Q: What surface does this minibinder cover on its target, a DUF2267 domain-containing protein from Tunicatimonas pelagia?

Target sequence: MPKLSQYHRLHLTYLDEILVPIARELGYSENTEQALALIESLFSTICRILPFSQAIQLFTALPLPFQALTLGRWEVDRWLPNPITSLSDLLDEVVASHPQLYPKGETGKVLAQHTLLAIMKVVSVHTSPPELEQIISVLPSDARERIYASIALYHHNQINTPTSKVSTL

Starting binder: MSKDYISAEELDEIYEDAQEALDELQDIAENSGGGQGMSESEMEEALKLLKKMEKNYKKYKKVMMKEVKELEKEFKKEKKKNKKKKH

The two are predicted to dock like this:
Amino acid sequence: MPKLSQYHRLHLTYLDEILVPIARELGYSENTEQALALIESLFSTICRILPFSQAIQLFTALPLPFQALTLGRWEVDRWLPNPITSLSDLLDEVVASHPQLYPKGETGKVLAQHTLLAIMKVVSVHTSPPELEQIISVLPSDARERIYASIALYHHNQINTPTSKVSTL
Amino acid sequence: MSKDYISAEELDEIYEDAQEALDELQDIAENSGGGQGMSESEMEEALKLLKKMEKNYKKYKKVMMKEVKELEKEFKKEKKKNKKKKH
Repeated sequence: MPKLSQYHRLHLTYLDEILVPIARELGYSENTEQALALIESLFSTICRILPFSQAIQLFTALPLPFQALTLGRWEVDRWLPNPITSLSDLLDEVVASHPQLYPKGETGKVLAQHTLLAIMKVVSVHTSPPELEQIISVLPSDARERIYASIALYHHNQINTPTSKVSTL
Repeated sequence: MSKDYISAEELDEIYEDAQEALDELQDIAENSGGGQGMSESEMEEALKLLKKMEKNYKKYKKVMMKEVKELEKEFKKEKKKNKKKKH
């Protein structure tokens, strides 16, 4: 009987607790390969267009499964930095770079934004605030604000969940 | 050995190689002025490091994709099981 390493167990935990919930959020529970392609498209595009040091900052903060997805599609021989200053421009670049994956027009941008937010919500449950900041800090400021607002609302709902019954004396 | 999973030694190599390459990449990025651009030499070194990591990560990604397909099958089984267990 072969032994599983602790890293193999960690790998399986990331798939079950991070990748699968993202696929469910996106509506691809029975086609997780499609969900993974969406994740790949997002991170590989970001890494390709950011200044290299910022791309490395984001990449190095990702869990190993996301690093593997990102690097496989990064196409590092075709690194083409582009000064993206808004969430809208970032989403346009993701969709434009993957026309076979995203619907044309606004529908594709909505899917790309949904993918980004689903990733960040799920990842925020499984990372420390410094690790999350390392990932998000390289994004345009309105993207950072949108992501933090989504995560903060999630944390606010967790804090305000009625456990106040337990706090009665 | 199970033919459907990555060995402990293989995973350790992937982590160690990734950390070494990531440390070198971060050193290059910090020395290049934090995103003002890289010299041609720094860019070539960084691309070399990324390609080294890519080889190891292809092995990992292959195992990951197989495990994802197994998780899909598990989801389908649980969905059928839940329909049958309604009372």

A: A long, mostly helical face. The binder's first helix runs from the target's Tyr7 to Ile56. Its second crosses the target's hydrophobic Phe52, Phe59 and Leu64 and reaches the acidic Glu30, Glu33 and Glu40. All structures and binding changes here are computed predictions, not observations.

Q: Each trial mutates the best binder so far, the reference. Is A8P/L25K predicted to be neutral for binding?

A: No, it's highly detrimental, with no reliable pose. In the first helix, Ala8 rested on the target's Ser5 and Leu25 on its Ile56. Proline may disrupt the helix, and lysine puts charge against a hydrophobic partner; either could be responsible.

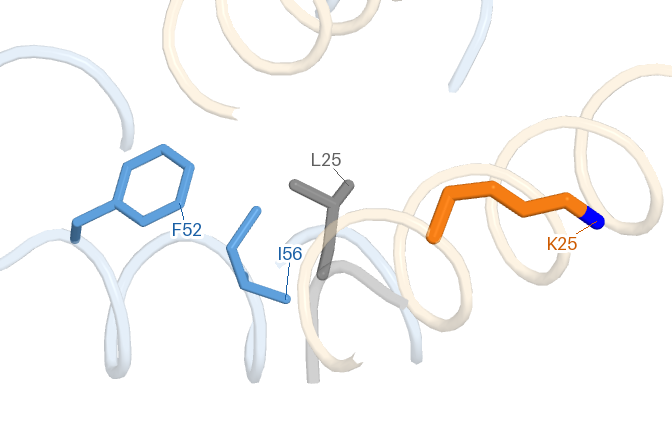
L25K, overlaid on the earlier pose near the target's Phe52 and Ile56, with the old side chain gray, the new orange and target residues blue. In every panel, a dashed line is a polar contact in that particular model; the text follows the consensus of the predictions, so the two can differ.

Q: Claim: the L11V variant and the reference are predicted to bind about equally. True or false?

A: True, about equally. The smaller valine still meets the target's Tyr7 and His8, which probably suffices. The reference stays.

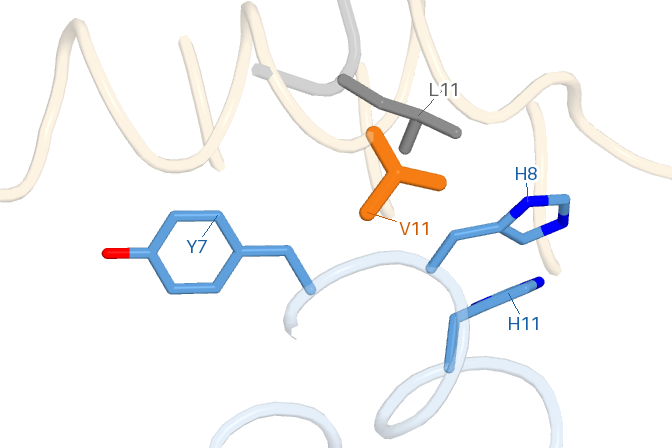
L11V beside the target's Tyr7, His8 and His11.

Q: Does the model have Y60T/M65G favouring binding or disfavouring it?

A: Disfavouring it. In the second helix, Tyr60 hydrogen-bonded to the target's His11 and lay against Leu64 and Ala68, while Met65 covered its Glu33 and Leu36. Threonine only grazes the target's Tyr7, glycine holds nothing, and the pose shifts. Both losses plausibly matter.

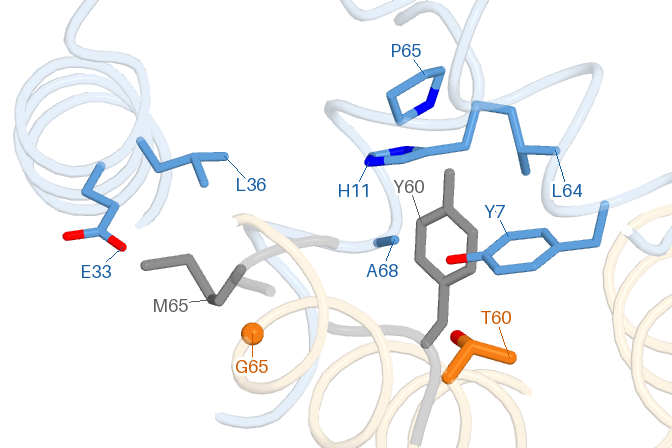
Y60T/M65G with the target's His11, Glu33, Leu36 and Leu64.

Q: Comment on whether L22S is expected to favour or disfavour binding.

A: It does neither. Leu22 sat against the target's Thr60, which serine merely brushes. That packing seems dispensable, but the reference keeps leucine.

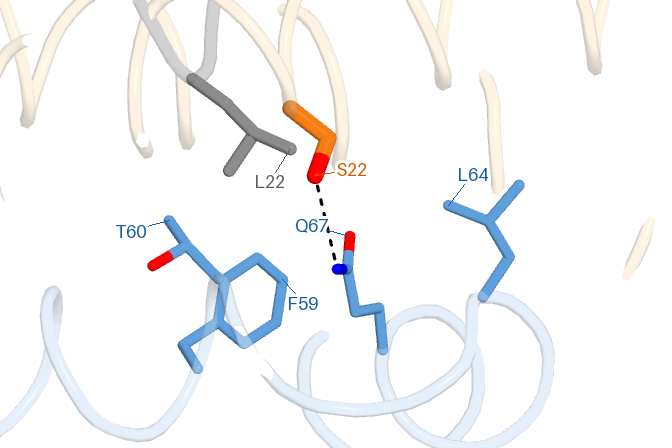
L22S near the target's Thr60 and Gln67.

Q: Is F75M/K76M a neutral change in the predictions?

A: Yes, neutral, and it isn't kept. Phe75 and Lys76, late in the second helix, only skimmed the target's Ser29 and Glu30, so there was perhaps little to lose. Met75 skims the target's Asp16, and Met76 has no lasting partner.

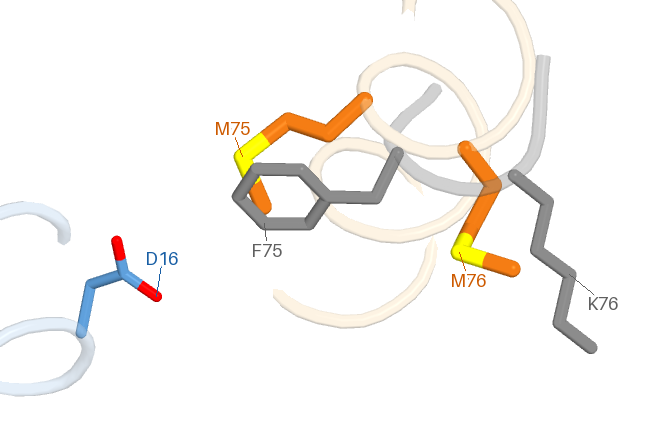
F75M/K76M near the target's Asp16.

Q: Claim: Q19E/G34N leaves predicted binding about the same. True or false?

A: False; the variant binds better in the model and becomes the reference. Gln19 had no stable contact, whereas Glu19 hydrogen-bonds to the target's Tyr7, a natural partner for a carboxylate. Loop position 34 stays unengaged. The new bond may help, but the mutations aren't separated.

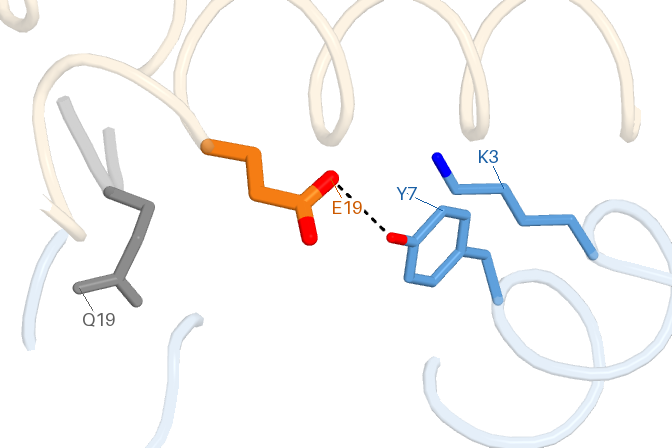
Q19E with the target's Lys3 and Tyr7.

Q: Does A46E favour or disfavour predicted binding?

A: It strongly disfavours it, leaving no dependable pose. Ala46, in the second helix, sat against the target's Phe52. A larger, charged side chain probably cannot settle against that ring.

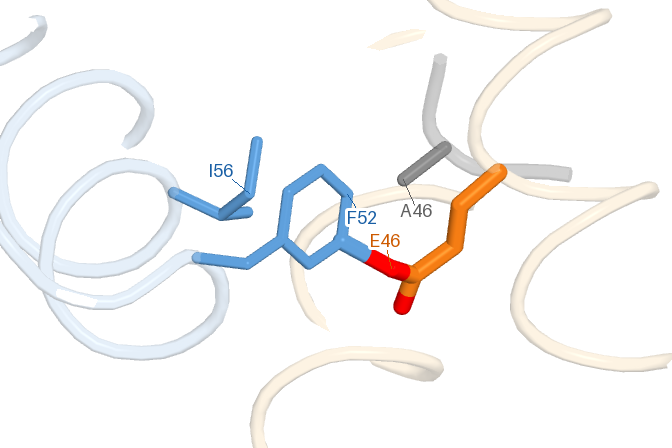
A46E beside the target's Phe52 and Ile56.

Q: Comment on how E54P/E72K affects modelled binding.

A: It disfavours binding. Position 54 still touches the target's Leu71, and position 72 its Glu30. Lysine even removes a like-charge pairing with the target's Glu33, so these contacts don't explain the decline. Proline in the middle of the second helix is a plausible cause.

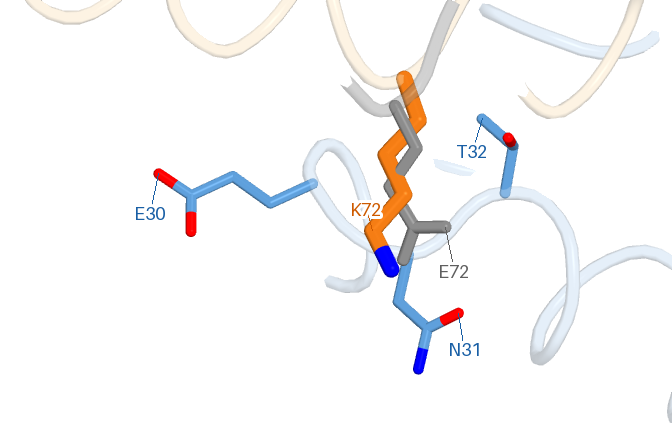
E72K with the target's Glu30, Asn31 and Thr32.

Q: Is E19R/A29L expected to be neutral?

A: No, it's beneficial, and both mutations carry forward. Ala29 hardly reached the target's Ile56; leucine fits against Ile56, Gln57 and Thr60, likely adding useful buried surface. Arg19 gives up the hydrogen bond to the target's Tyr7, but the binder's Glu16 forms one. Neither mutation can take sole credit.

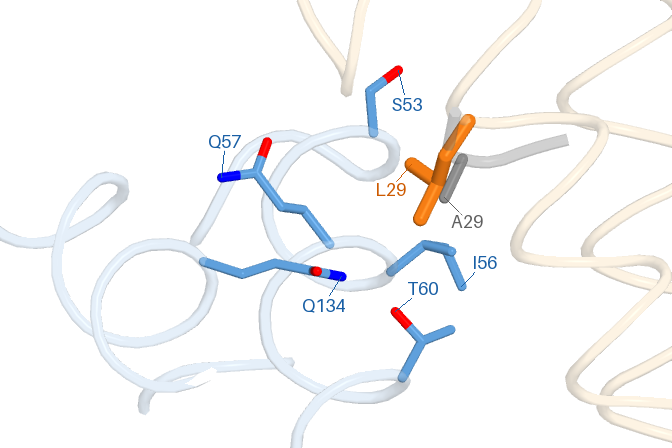
A29L among the target's Ile56, Gln57 and Thr60.

Q: Claim: E9F/F75T matches the reference in predicted binding. True or false?

A: False; the variant is predicted to bind far worse. Glu9 grazed the target's Leu4, and Phe75 by now rested on its Ser29; neither replacement finds a steady partner. The binder's Leu25 and Leu29 also leave the target's Thr60. These modest losses don't fully explain so large a drop.

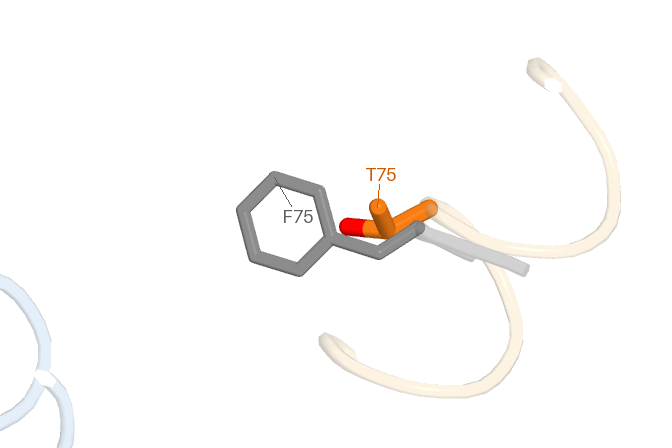
F75T, with no target residue near enough to draw.

Q: Does M43K favour binding or disfavour it in the model?

A: It favours it and joins the reference. Lysine, early in the second helix, lies on the target's Phe52 as methionine did, presumably using its hydrocarbon stem. Farther away, the binder's Ala8, Leu11 and Asp12 engage the target's Ser5, Asp12 through a hydrogen bond, while some contacts nearby lapse. The local packing doesn't explain the gain.

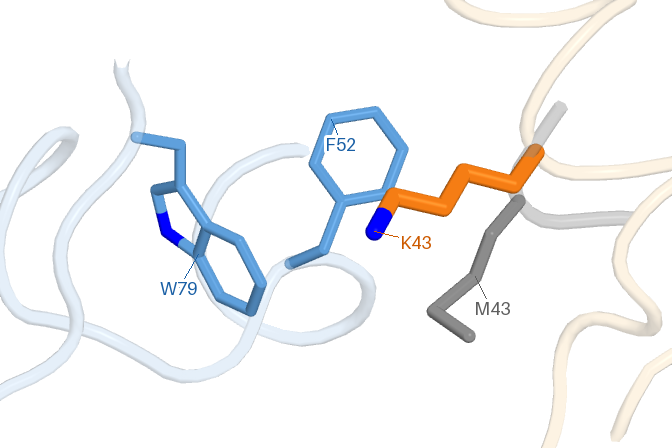
M43K with the target's Phe52 and Trp79.

Q: Comment on the predicted effect of D4Y/R19E.

A: It disfavours binding. Tyr4, replacing an unengaged loop aspartate, reaches the target's His8, and Glu19 hydrogen-bonds to the Tyr7 that arginine only brushed. However, the binder's Ala8, Leu11 and Asp12 lose their packing on the target's Ser5, which may outweigh those additions.

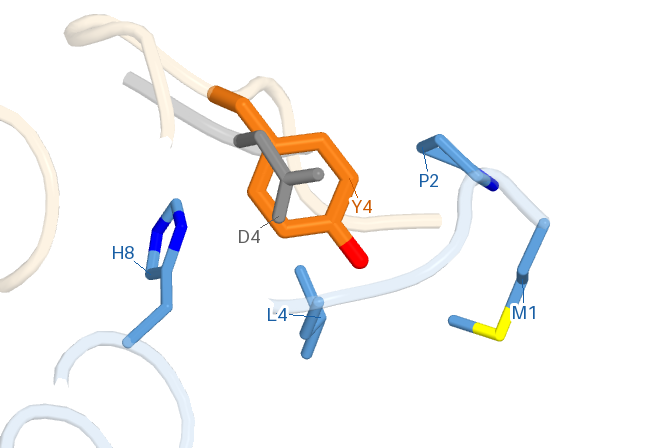
D4Y near the target's Met1, Pro2, Leu4 and His8.

Q: Is R19E/L71Y neutral for computed binding?

A: No, it's severely detrimental. Leu71 scarcely met the target's Val20, while tyrosine presses against Leu15, Val20 and Thr32. Glu19 holds no contact this time, and the interactions with the target's Ser5 fall away. The bulky ring might unsettle the fit, though its effect isn't isolated.

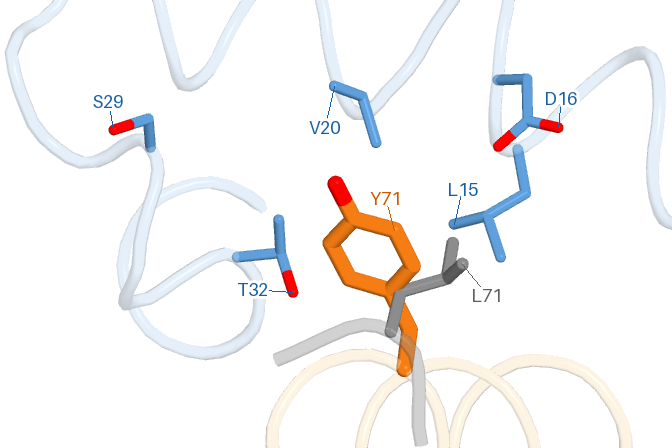
L71Y among the target's Leu15, Val20 and Thr32.

Q: Claim: the A46D/E67M variant and the reference should bind about equally in the model. True or false?

A: False; the variant's predicted binding is far worse, with no trustworthy pose. Aspartate puts charge where Ala46 met the target's Phe52, echoing A46E. Glu67 touched the target's Leu15 and hydrogen-bonded to its His11, a bond methionine is poorly suited to replace.

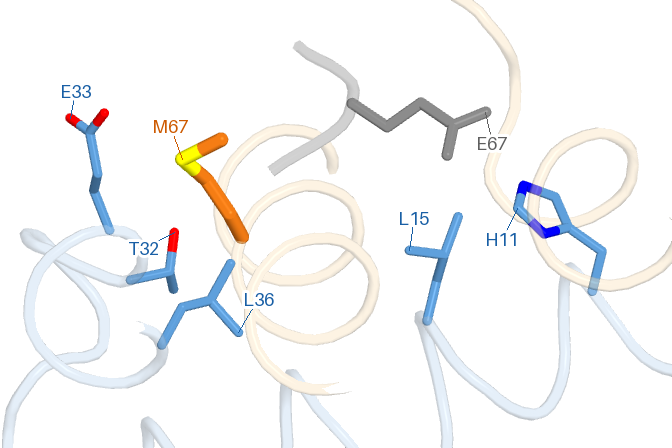
E67M, overlaid on the earlier pose near the target's His11 and Leu15.

Q: Does L29N/K79H favour or disfavour binding, as predicted?

A: It greatly disfavours it. Polar Asn29 keeps the target's Gln57 but loses Ile56. Lys79 formed a salt bridge with the target's Glu30, which the shorter, mostly uncharged histidine only grazes. Packing on the target's Ser5 goes too. Any of these losses could contribute.

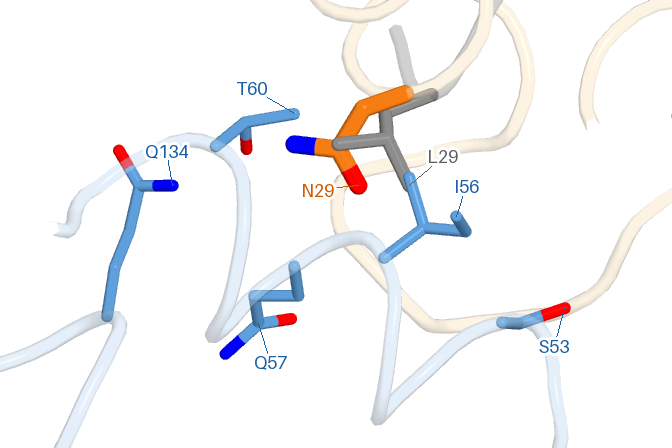
L29N near the target's Ile56, Gln57 and Thr60.

Q: Comment on whether Q26S/F75N is expected to favour or disfavour binding.

A: It disfavours binding. Gln26 hydrogen-bonded to the target's Gln134, apparently beyond serine's reach. Phe75 covered the target's Ser29 and Glu30, whereas asparagine just brushes Ser29. Shortening both side chains probably costs useful contact.

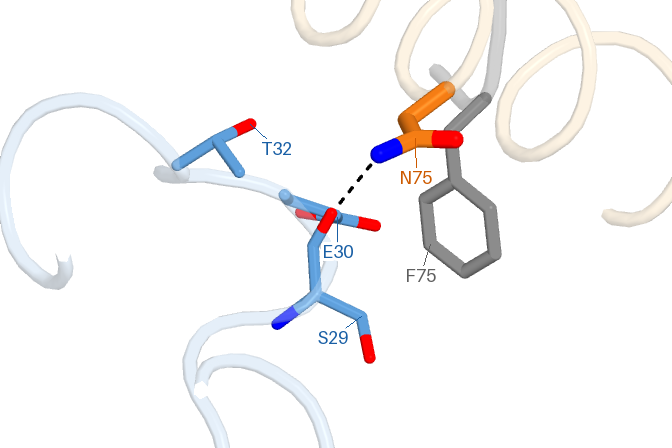
F75N with the target's Ser29, Glu30 and Thr32.

Q: Which design is best overall?

A: The one carrying Q19R/A29L/G34N/M43K. It is predicted to bind far better than the start, through a confidently modelled interface.

Final binder: MSKDYISAEELDEIYEDAREALDELQDILENSGNGQGMSESEKEEALKLLKKMEKNYKKYKKVMMKEVKELEKEFKKEKKKNKKKKH

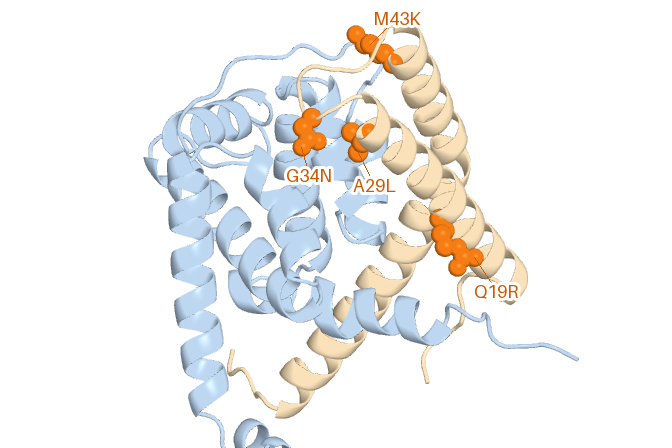
The final complex, with the target pale blue, the binder pale orange and side chains that differ from the start as orange spheres.

Q: What does this target want from a binder?

A: The predictions favour hydrophobic cover for the target's Phe52, Ile56 and Phe59, supplied by the binder's Leu25, Leu29, Met38, Leu47, Leu50 and Met53, with a small alanine at 46 and lysine preferred over methionine at 43. The binder's Tyr57 and Tyr60 combine packing around the target's Leu64 with hydrogen bonds to its Gln67 and His11.

Around that core, the favoured design bonds Asp12 to the target's Ser5, Glu16 to Tyr7, Gln26 to Gln134 and Glu67 to His11. Its Lys61 and Lys79 pair with the target's Glu40 and Glu30. Binder positions 11 and 22 tolerate smaller side chains.

The clearest thing to avoid is an acidic residue at binder position 46. From paired mutations, and so less certainly, the predictions also discourage helical prolines, lysine at 25, tyrosine at 71, and small or polar replacements at 29, 60, 65 and 75.